Student: How does this antibody Fv sit on UPF0102 protein BGO39_27430, from unclassified Chloroflexota?

Target: MERRARKTLGNLGERLAAGKLTEMGYRIISTNWRCEIGELDIVAWHGDCLTFVEVRTRRGGRAGTPEESITPVKRQRLQNLVEAYLISHTELQDGKGQPPPCRVDLAAVEFEPGGKLVRLDLIENIIN

Starting design: VH: EVQLVESGGGLVQPGGSLRLSCAASGFTLSEYFMHWVRQAPGKGLEWVAYINSEYGQTSYADSVKGRFTISADTSKNTAYLQMNSLRAEDTAVYYCARDLQPILKGPYLYFGYWGQGTLVTVSS VL: DIQMTQSPSSLSASVGDRVTITCRASQSISNALAWYQQKPGKAPKLLIYSASKLQSGVPSRFSGSRSGTDFTLTISSLQPEDFATYYCQQDYGVPLITFGQGTKVEIK

Structure prediction before any mutation:
Amino acid sequence: MERRARKTLGNLGERLAAGKLTEMGYRIISTNWRCEIGELDIVAWHGDCLTFVEVRTRRGGRAGTPEESITPVKRQRLQNLVEAYLISHTELQDGKGQPPPCRVDLAAVEFEPGGKLVRLDLIENIIN
Amino acid sequence: EVQLVESGGGLVQPGGSLRLSCAASGFTLSEYFMHWVRQAPGKGLEWVAYINSEYGQTSYADSVKGRFTISADTSKNTAYLQMNSLRAEDTAVYYCARDLQPILKGPYLYFGYWGQGTLVTVSS
Amino acid sequence: DIQMTQSPSSLSASVGDRVTITCRASQSISNALAWYQQKPGKAPKLLIYSASKLQSGVPSRFSGSRSGTDFTLTISSLQPEDFATYYCQQDYGVPLITFGQGTKVEIK
Repeated sequence: MERRARKTLGNLGERLAAGKLTEMGYRIISTNWRCEIGELDIVAWHGDCLTFVEVRTRRGGRAGTPEESITPVKRQRLQNLVEAYLISHTELQDGKGQPPPCRVDLAAVEFEPGGKLVRLDLIENIIN
Repeated sequence: EVQLVESGGGLVQPGGSLRLSCAASGFTLSEYFMHWVRQAPGKGLEWVAYINSEYGQTSYADSVKGRFTISADTSKNTAYLQMNSLRAEDTAVYYCARDLQPILKGPYLYFGYWGQGTLVTVSS
Repeated sequence: DIQMTQSPSSLSASVGDRVTITCRASQSISNALAWYQQKPGKAPKLLIYSASKLQSGVPSRFSGSRSGTDFTLTISSLQPEDFATYYCQQDYGVPLITFGQGTKVEIK
């Protein structure tokens, strides 16, 4: 029961993030891409940069910010997922076999306990 | 052979609604961004909307946002433009266009293939 | 918003002339520019993409080039079938897609 409510909020967060990315000129090419080690939430072009957008959704005031949920372990997992995506999509390589410039962004989505959206921000380049 | 055939244009009064169809053949609709581009009589080209029907992403020009809806039926290999609250300035030939490259190729959209267009006239 | 400014708005030329049409972007758009030809009563046709790449089936007398934010379509030797209006188009940023206002090429 609690898991269903959390999953529904996460799905709404992802849809809201996709809408904001579209407004900001991102061109989404894949959502919820999966492999053996996990899932990439959104893959999109932003200009000539291939961008991987992690969506983090929070509800209520007691939890930390969406940014605080990006731990060193999660950062490494995201790096591994990006590499897996690029290996799986060699059509993205240029004429010299090089992948496009890449970056990982965070879409921070926060709701009030009552369900009202209070934050929808994009934080660029969360993995250096 | 890539073909795009628009239909559903016609005469409509201001405030009315109309649905355009773009029947596609020679390719799978969900593999490409699909576009609507319009041209008012004697005027230039204006991009209207696109859809990525694989993932349901849509985007709209500001001039039509909130009034027009682009959609696709992949089982019929057909894209649609639902036009509501039509205004005189929406009078144009409406072209369906396919991106030159598949969705995954990116990063830029170029209109590689065009239909012949369908005329929409919004007049009292 | 990115604006595309084409010049000239129209020109008259003779068969065999070299014709040059320019499109200026209001900010950098990399090579994200295309050129289209449109004949009266017909849909546009893609000529050039990525600033300088010739689309399949387009005659080699058409070429495209870039210098900074200035993009040029050149017809090296104008033919009777080249009477048309030419449009540039960008797809780099916001708004996602913008056309120039067009250049009408007429025969003298």

Tutor: The structures and binding changes are all computed, and no measurement confirms them. Binder residues carry HC (heavy chain) or LC (light chain), unprefixed residues are the target's, and numbering is sequential along each chain.

HC F33 and HC L109 lie against R27, which forms a salt bridge with LC D91. HC N52 and HC Q57 hydrogen-bond to the neighboring target backbone, while the third HC loop reaches W45, D48 and E91. This is our initial working design.

Student: What does the replacement HC G106F do? The glycine only grazes W45.

Tutor: It ranks lower. Phenylalanine just brushes R27 and W45, probably too little return for losing glycine's flexibility.

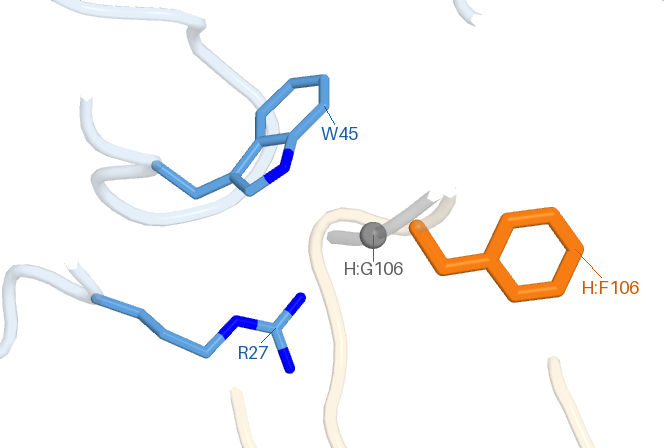
HC G106F near R27 and W45, with the old residue gray, the new orange and the target's residues blue. The close-ups each come from a single predicted structure, whose polar contacts are dashed; the description keeps to bonds found in a majority of the models.

Student: HC Y108 rests on G47 and D48. What about HC Y108G?

Tutor: Predicted binding is weaker. Glycine keeps only a faint contact with R27, suggesting that the ring provides useful surface.

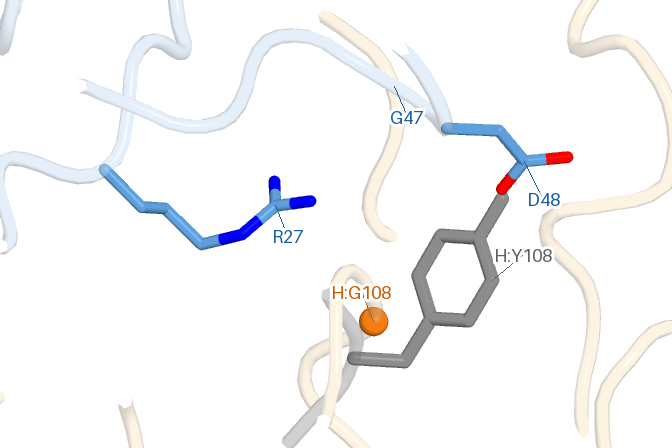
HC Y108G with R27, G47 and D48.

Student: And HC P107A with HC L109D? Proline touches W45 and D48 and bonds to R27 through its backbone; leucine lies against R27.

Tutor: That ranks far lower. No reliable arrangement emerges, so contacts cannot explain why.

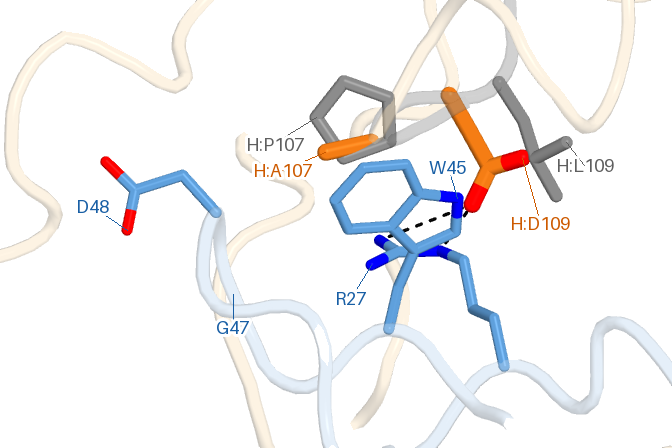
HC P107A and HC L109D with R27, W45 and D48.

Student: HC K105 bonds to E91's backbone, and LC D91 pairs with R27. How does HC K105L plus LC D91E fare?

Tutor: Predicted affinity is much lower. Leucine trades the hydrogen bond for packing against E91, and glutamate keeps the salt bridge. The longer acid may shift the fit, but this step cannot separate the two.

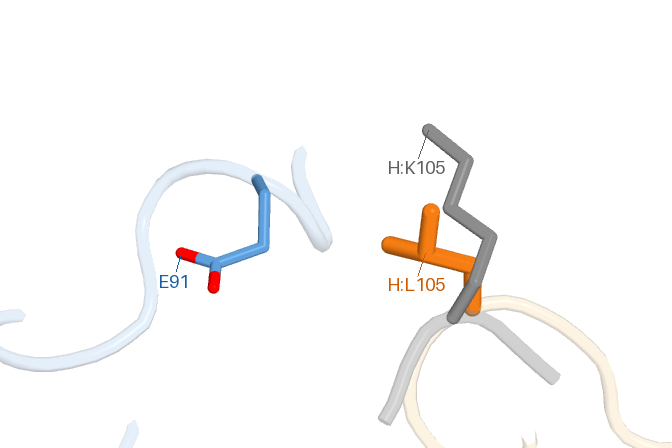
HC K105L beside E91.

Student: What about HC F33M and HC Y50F? The phenylalanine leans on R27, and the tyrosine skims Y26 and R27.

Tutor: Together they are predicted to impair binding. Methionine still meets R27, but HC F50 has no stable contact. Losing either the ring or the hydroxyl could matter.

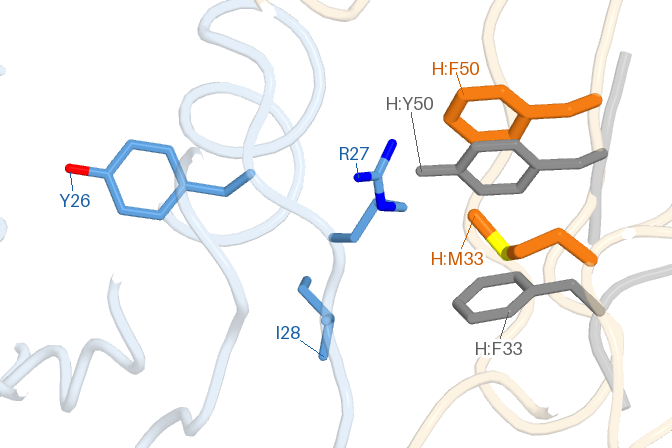
HC F33M and HC Y50F with Y26, R27 and I28.

Student: Suppose HC T58N accompanies HC G106F? The originals lightly touch T22 and W45, respectively.

Tutor: This ranks lower, as HC G106F does alone. Both contacts stay marginal, leaving asparagine's effect unclear.

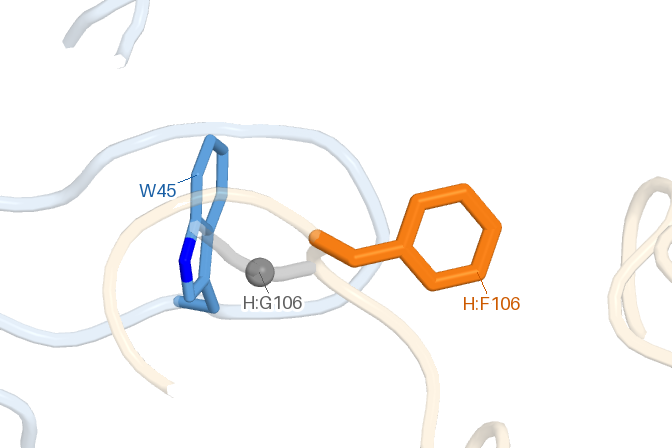
HC G106F beside W45.

Student: HC Q57 bonds to T22 and the backbones of Y26 and I28, and HC K105 to E91's backbone. What follows from HC Q57M with HC K105Y?

Tutor: Much weaker predicted binding, with no dependable placement. Methionine lacks glutamine's hydrogen-bonding amide, a plausible cause, though tyrosine may contribute.

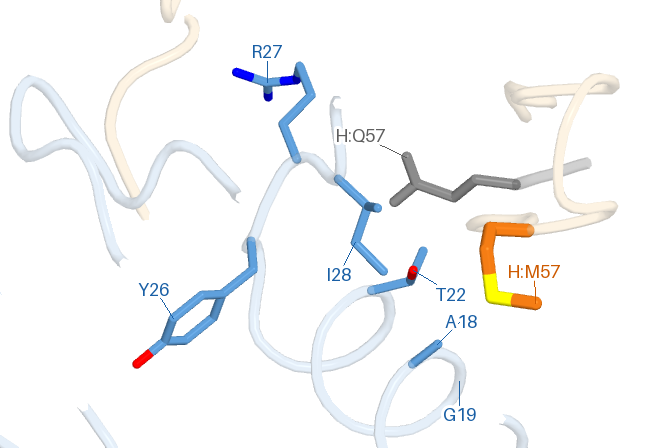
HC Q57M with T22, Y26 and I28.

Student: And HC Q57W with HC L109Q, changing that same network and the leucine against R27?

Tutor: It ranks far lower, and its placement is also uncertain. Both steps suggest the amide matters, but neither isolates it.

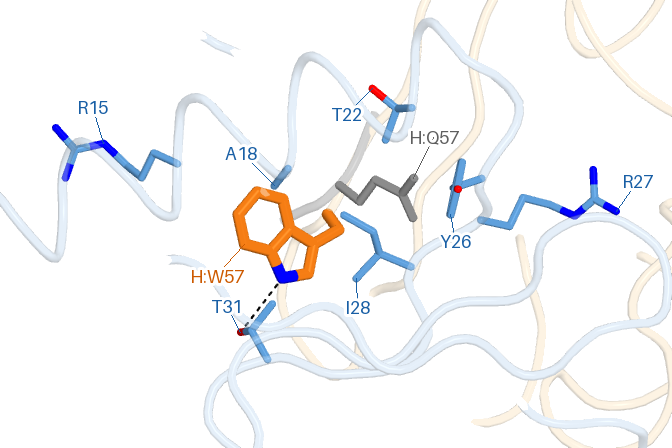
HC Q57W with T22, Y26 and I28.

Student: What if only that leucine on R27 changes, with HC L109V?

Tutor: Predicted affinity is about the same, so the working design remains the starting one. The shorter valine hardly reaches R27; gains elsewhere, including a bond from HC Y55 to S30, may compensate.

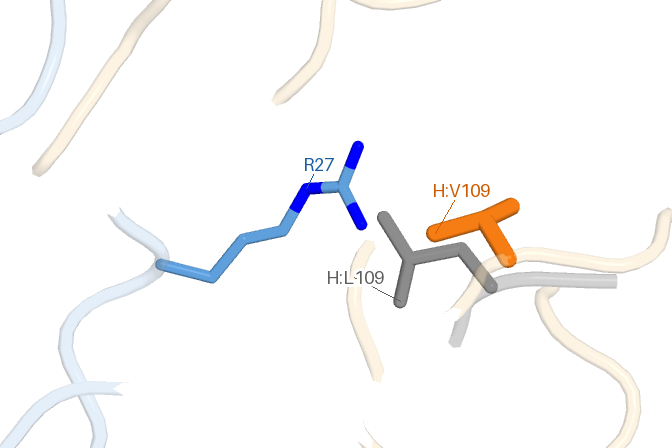
HC L109V beside R27.

Student: How about HC P107K with LC G93L? Proline meets R27, W45 and D48, while glycine has no consistent partner.

Tutor: The pair is predicted to improve binding and enters the working design. Lysine keeps proline's contacts and adds a salt bridge to D48, while leucine settles against H46. HC Y108 and LC S30 also bond to D48, although the LC D91 bridge drops out of this model. Charge pairing and added packing could each help.

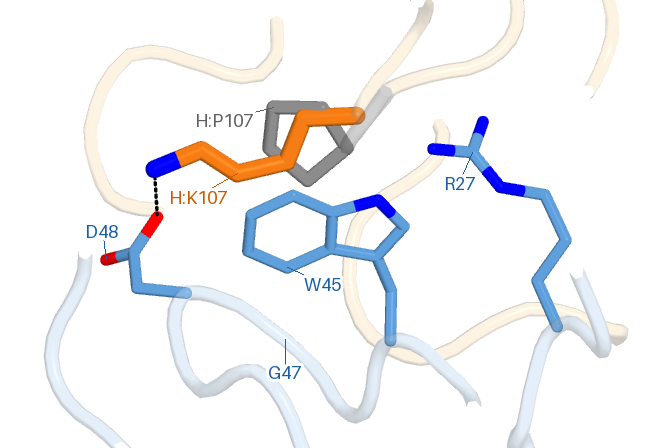
HC P107K with R27, W45, G47 and D48.

Student: HC K105 now has no lasting contact. What does HC K105L do alone?

Tutor: It ranks higher and is kept. Leucine brushes W45, E91 and L92, and neighboring HC L104 gains a backbone bond to W45. A nonpolar side chain may seat the loop better. That casts suspicion on LC D91E in the earlier pairing, although the background differs.

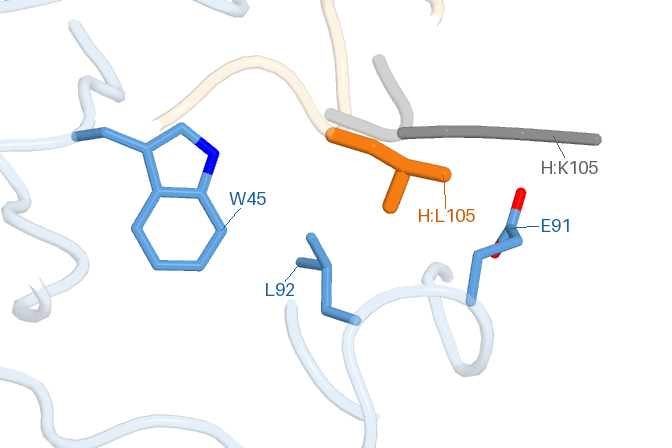
HC K105L with W45, E91 and L92.

Student: In this working design, HC I103 touches I29 and LC D91 again bridges to R27. What about HC I103F with LC D91S?

Tutor: Predicted binding is far weaker. Phenylalanine still meets I29, but serine loses R27, and HC N52 loses its bond to I28. The missing charge is a likely cause, though the added bulk may also disturb the fit.

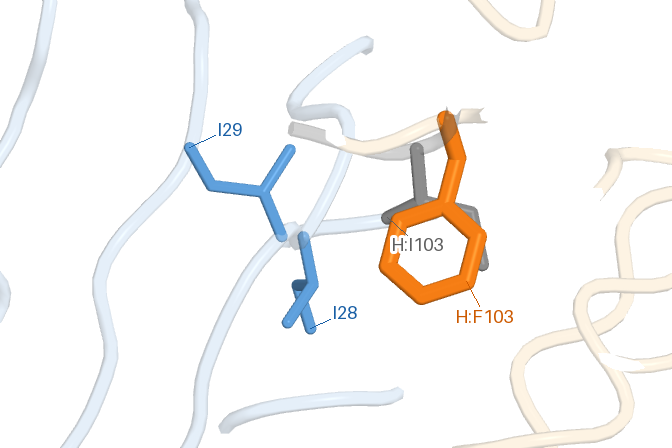
HC I103F with I28 and I29.

Student: And HC L109W with LC D91W, replacing both a nonpolar neighbor of R27 and its charged partner?

Tutor: They rank lower. HC W109 lies against R27 and LC W91 against G25. HC D99 takes over the salt bridge, perhaps softening the loss, but HC Y50 and HC Y55 give up contacts.

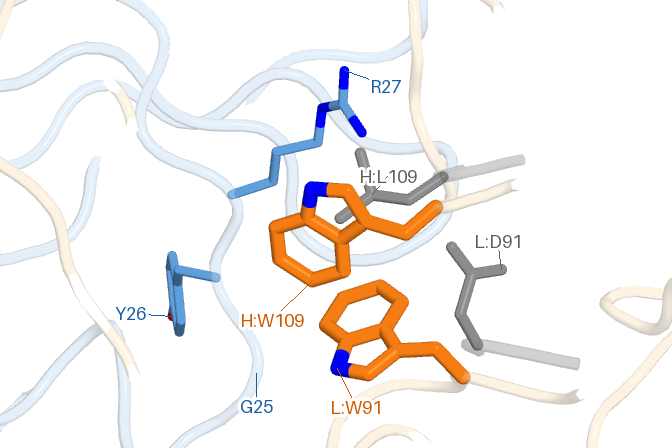
LC D91W and HC L109W with G25, Y26 and R27.

Student: What about HC T58Y with HC L104F? Threonine grazes T22; leucine touches E91 and L92 and bonds through its backbone to W45.

Tutor: Predicted affinity is lower. Tyrosine remains peripheral, and phenylalanine retains only E91, so the ring may fit this patch less well.

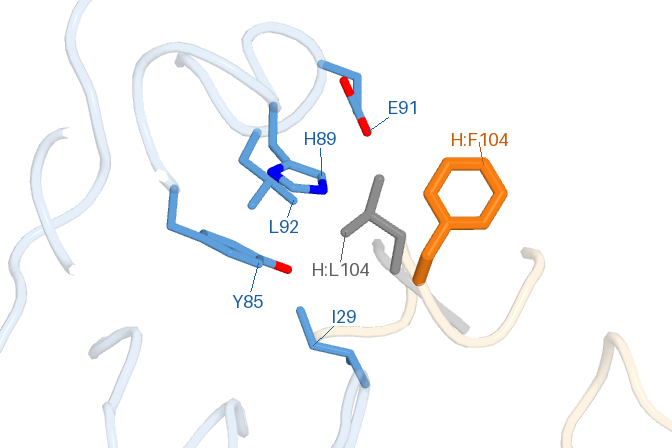
HC L104F with H89, E91 and L92.

Student: HC L105 skims W45, E91 and L92, while HC Y108 covers G47 and bonds to D48. How do HC L105M and HC Y108L fare?

Tutor: They are predicted to impair binding greatly. Methionine rests on L92, but leucine scarcely reaches R27 and D48. Its side chain cannot hydrogen-bond, which may explain much of the loss.

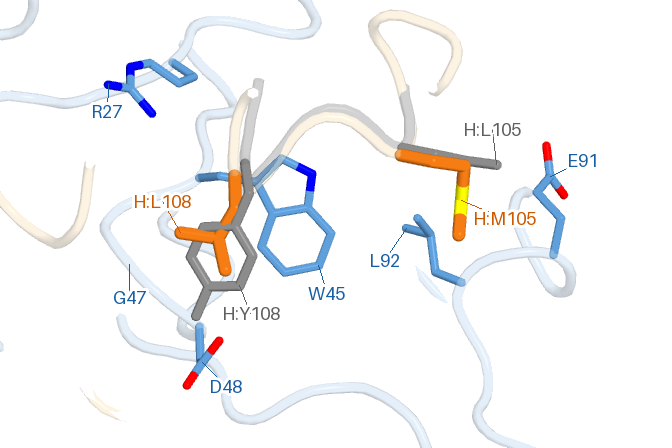
HC L105M and HC Y108L with R27, D48 and L92.

Student: And HC Y108H, at that same G47 and D48 contact, with LC V94T, where valine brushes G25 and R27?

Tutor: Predicted binding is stronger, and both are kept. Histidine, another polar ring, preserves tyrosine's contacts, and threonine's remain faint. LC L93 gains a backbone bond to H46, and LC P95 meets G25. The benefit may be indirect, and neither replacement can be credited alone.

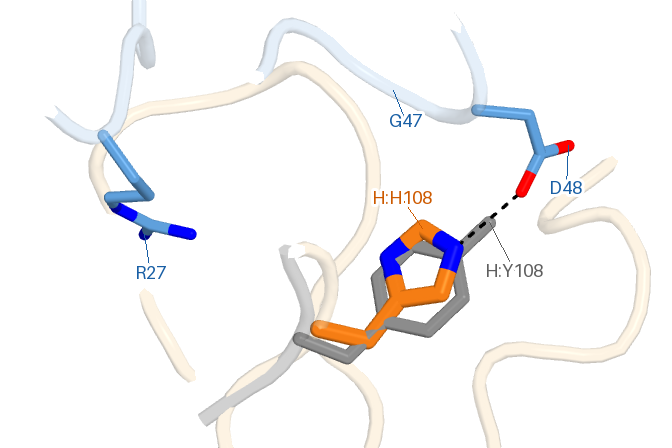
HC Y108H with R27, G47 and D48.

Student: Which design is best overall?

Tutor: The one carrying HC K105L, HC P107K, HC Y108H, LC G93L and LC V94T, which ranks far higher than the start.

Final design: VH: EVQLVESGGGLVQPGGSLRLSCAASGFTLSEYFMHWVRQAPGKGLEWVAYINSEYGQTSYADSVKGRFTISADTSKNTAYLQMNSLRAEDTAVYYCARDLQPILLGKHLYFGYWGQGTLVTVSS VL: DIQMTQSPSSLSASVGDRVTITCRASQSISNALAWYQQKPGKAPKLLIYSASKLQSGVPSRFSGSRSGTDFTLTISSLQPEDFATYYCQQDYLTPLITFGQGTKVEIK

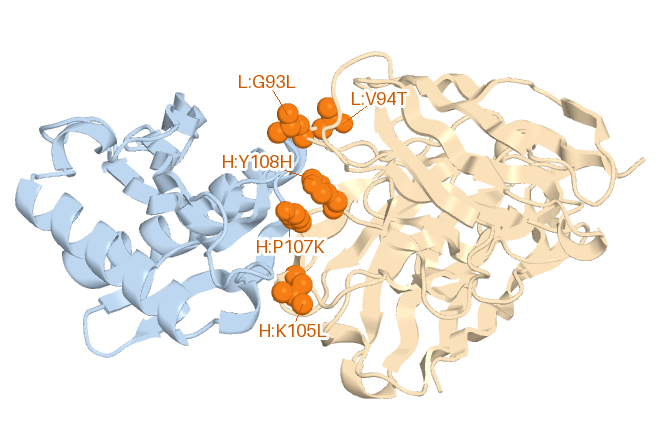
The final complex, with the target pale blue, the binder pale orange and changed side chains as orange spheres.

Student: So what does this target want from a binder?

Tutor: The predictions favor surrounding R27 with aromatic rings at HC 33 and HC 50, an aliphatic residue at HC 109 and aspartate at LC 91. Along the adjoining strand, they favor the amides of HC N52 and HC Q57 for backbone bonds, with HC Y55 and HC I103 covering I29.

Near D48, they favor a positive charge at HC 107 and a hydrogen-bonding ring at HC 108. Leucines suit HC 104 and HC 105 against E91 and L92, and LC 93 against H46.

They argue against phenylalanine at HC 106 and against removing the ring at HC 108. Replacing HC Q57 or LC D91, or making HC 109 polar, also looks costly, though that evidence comes entirely from paired replacements.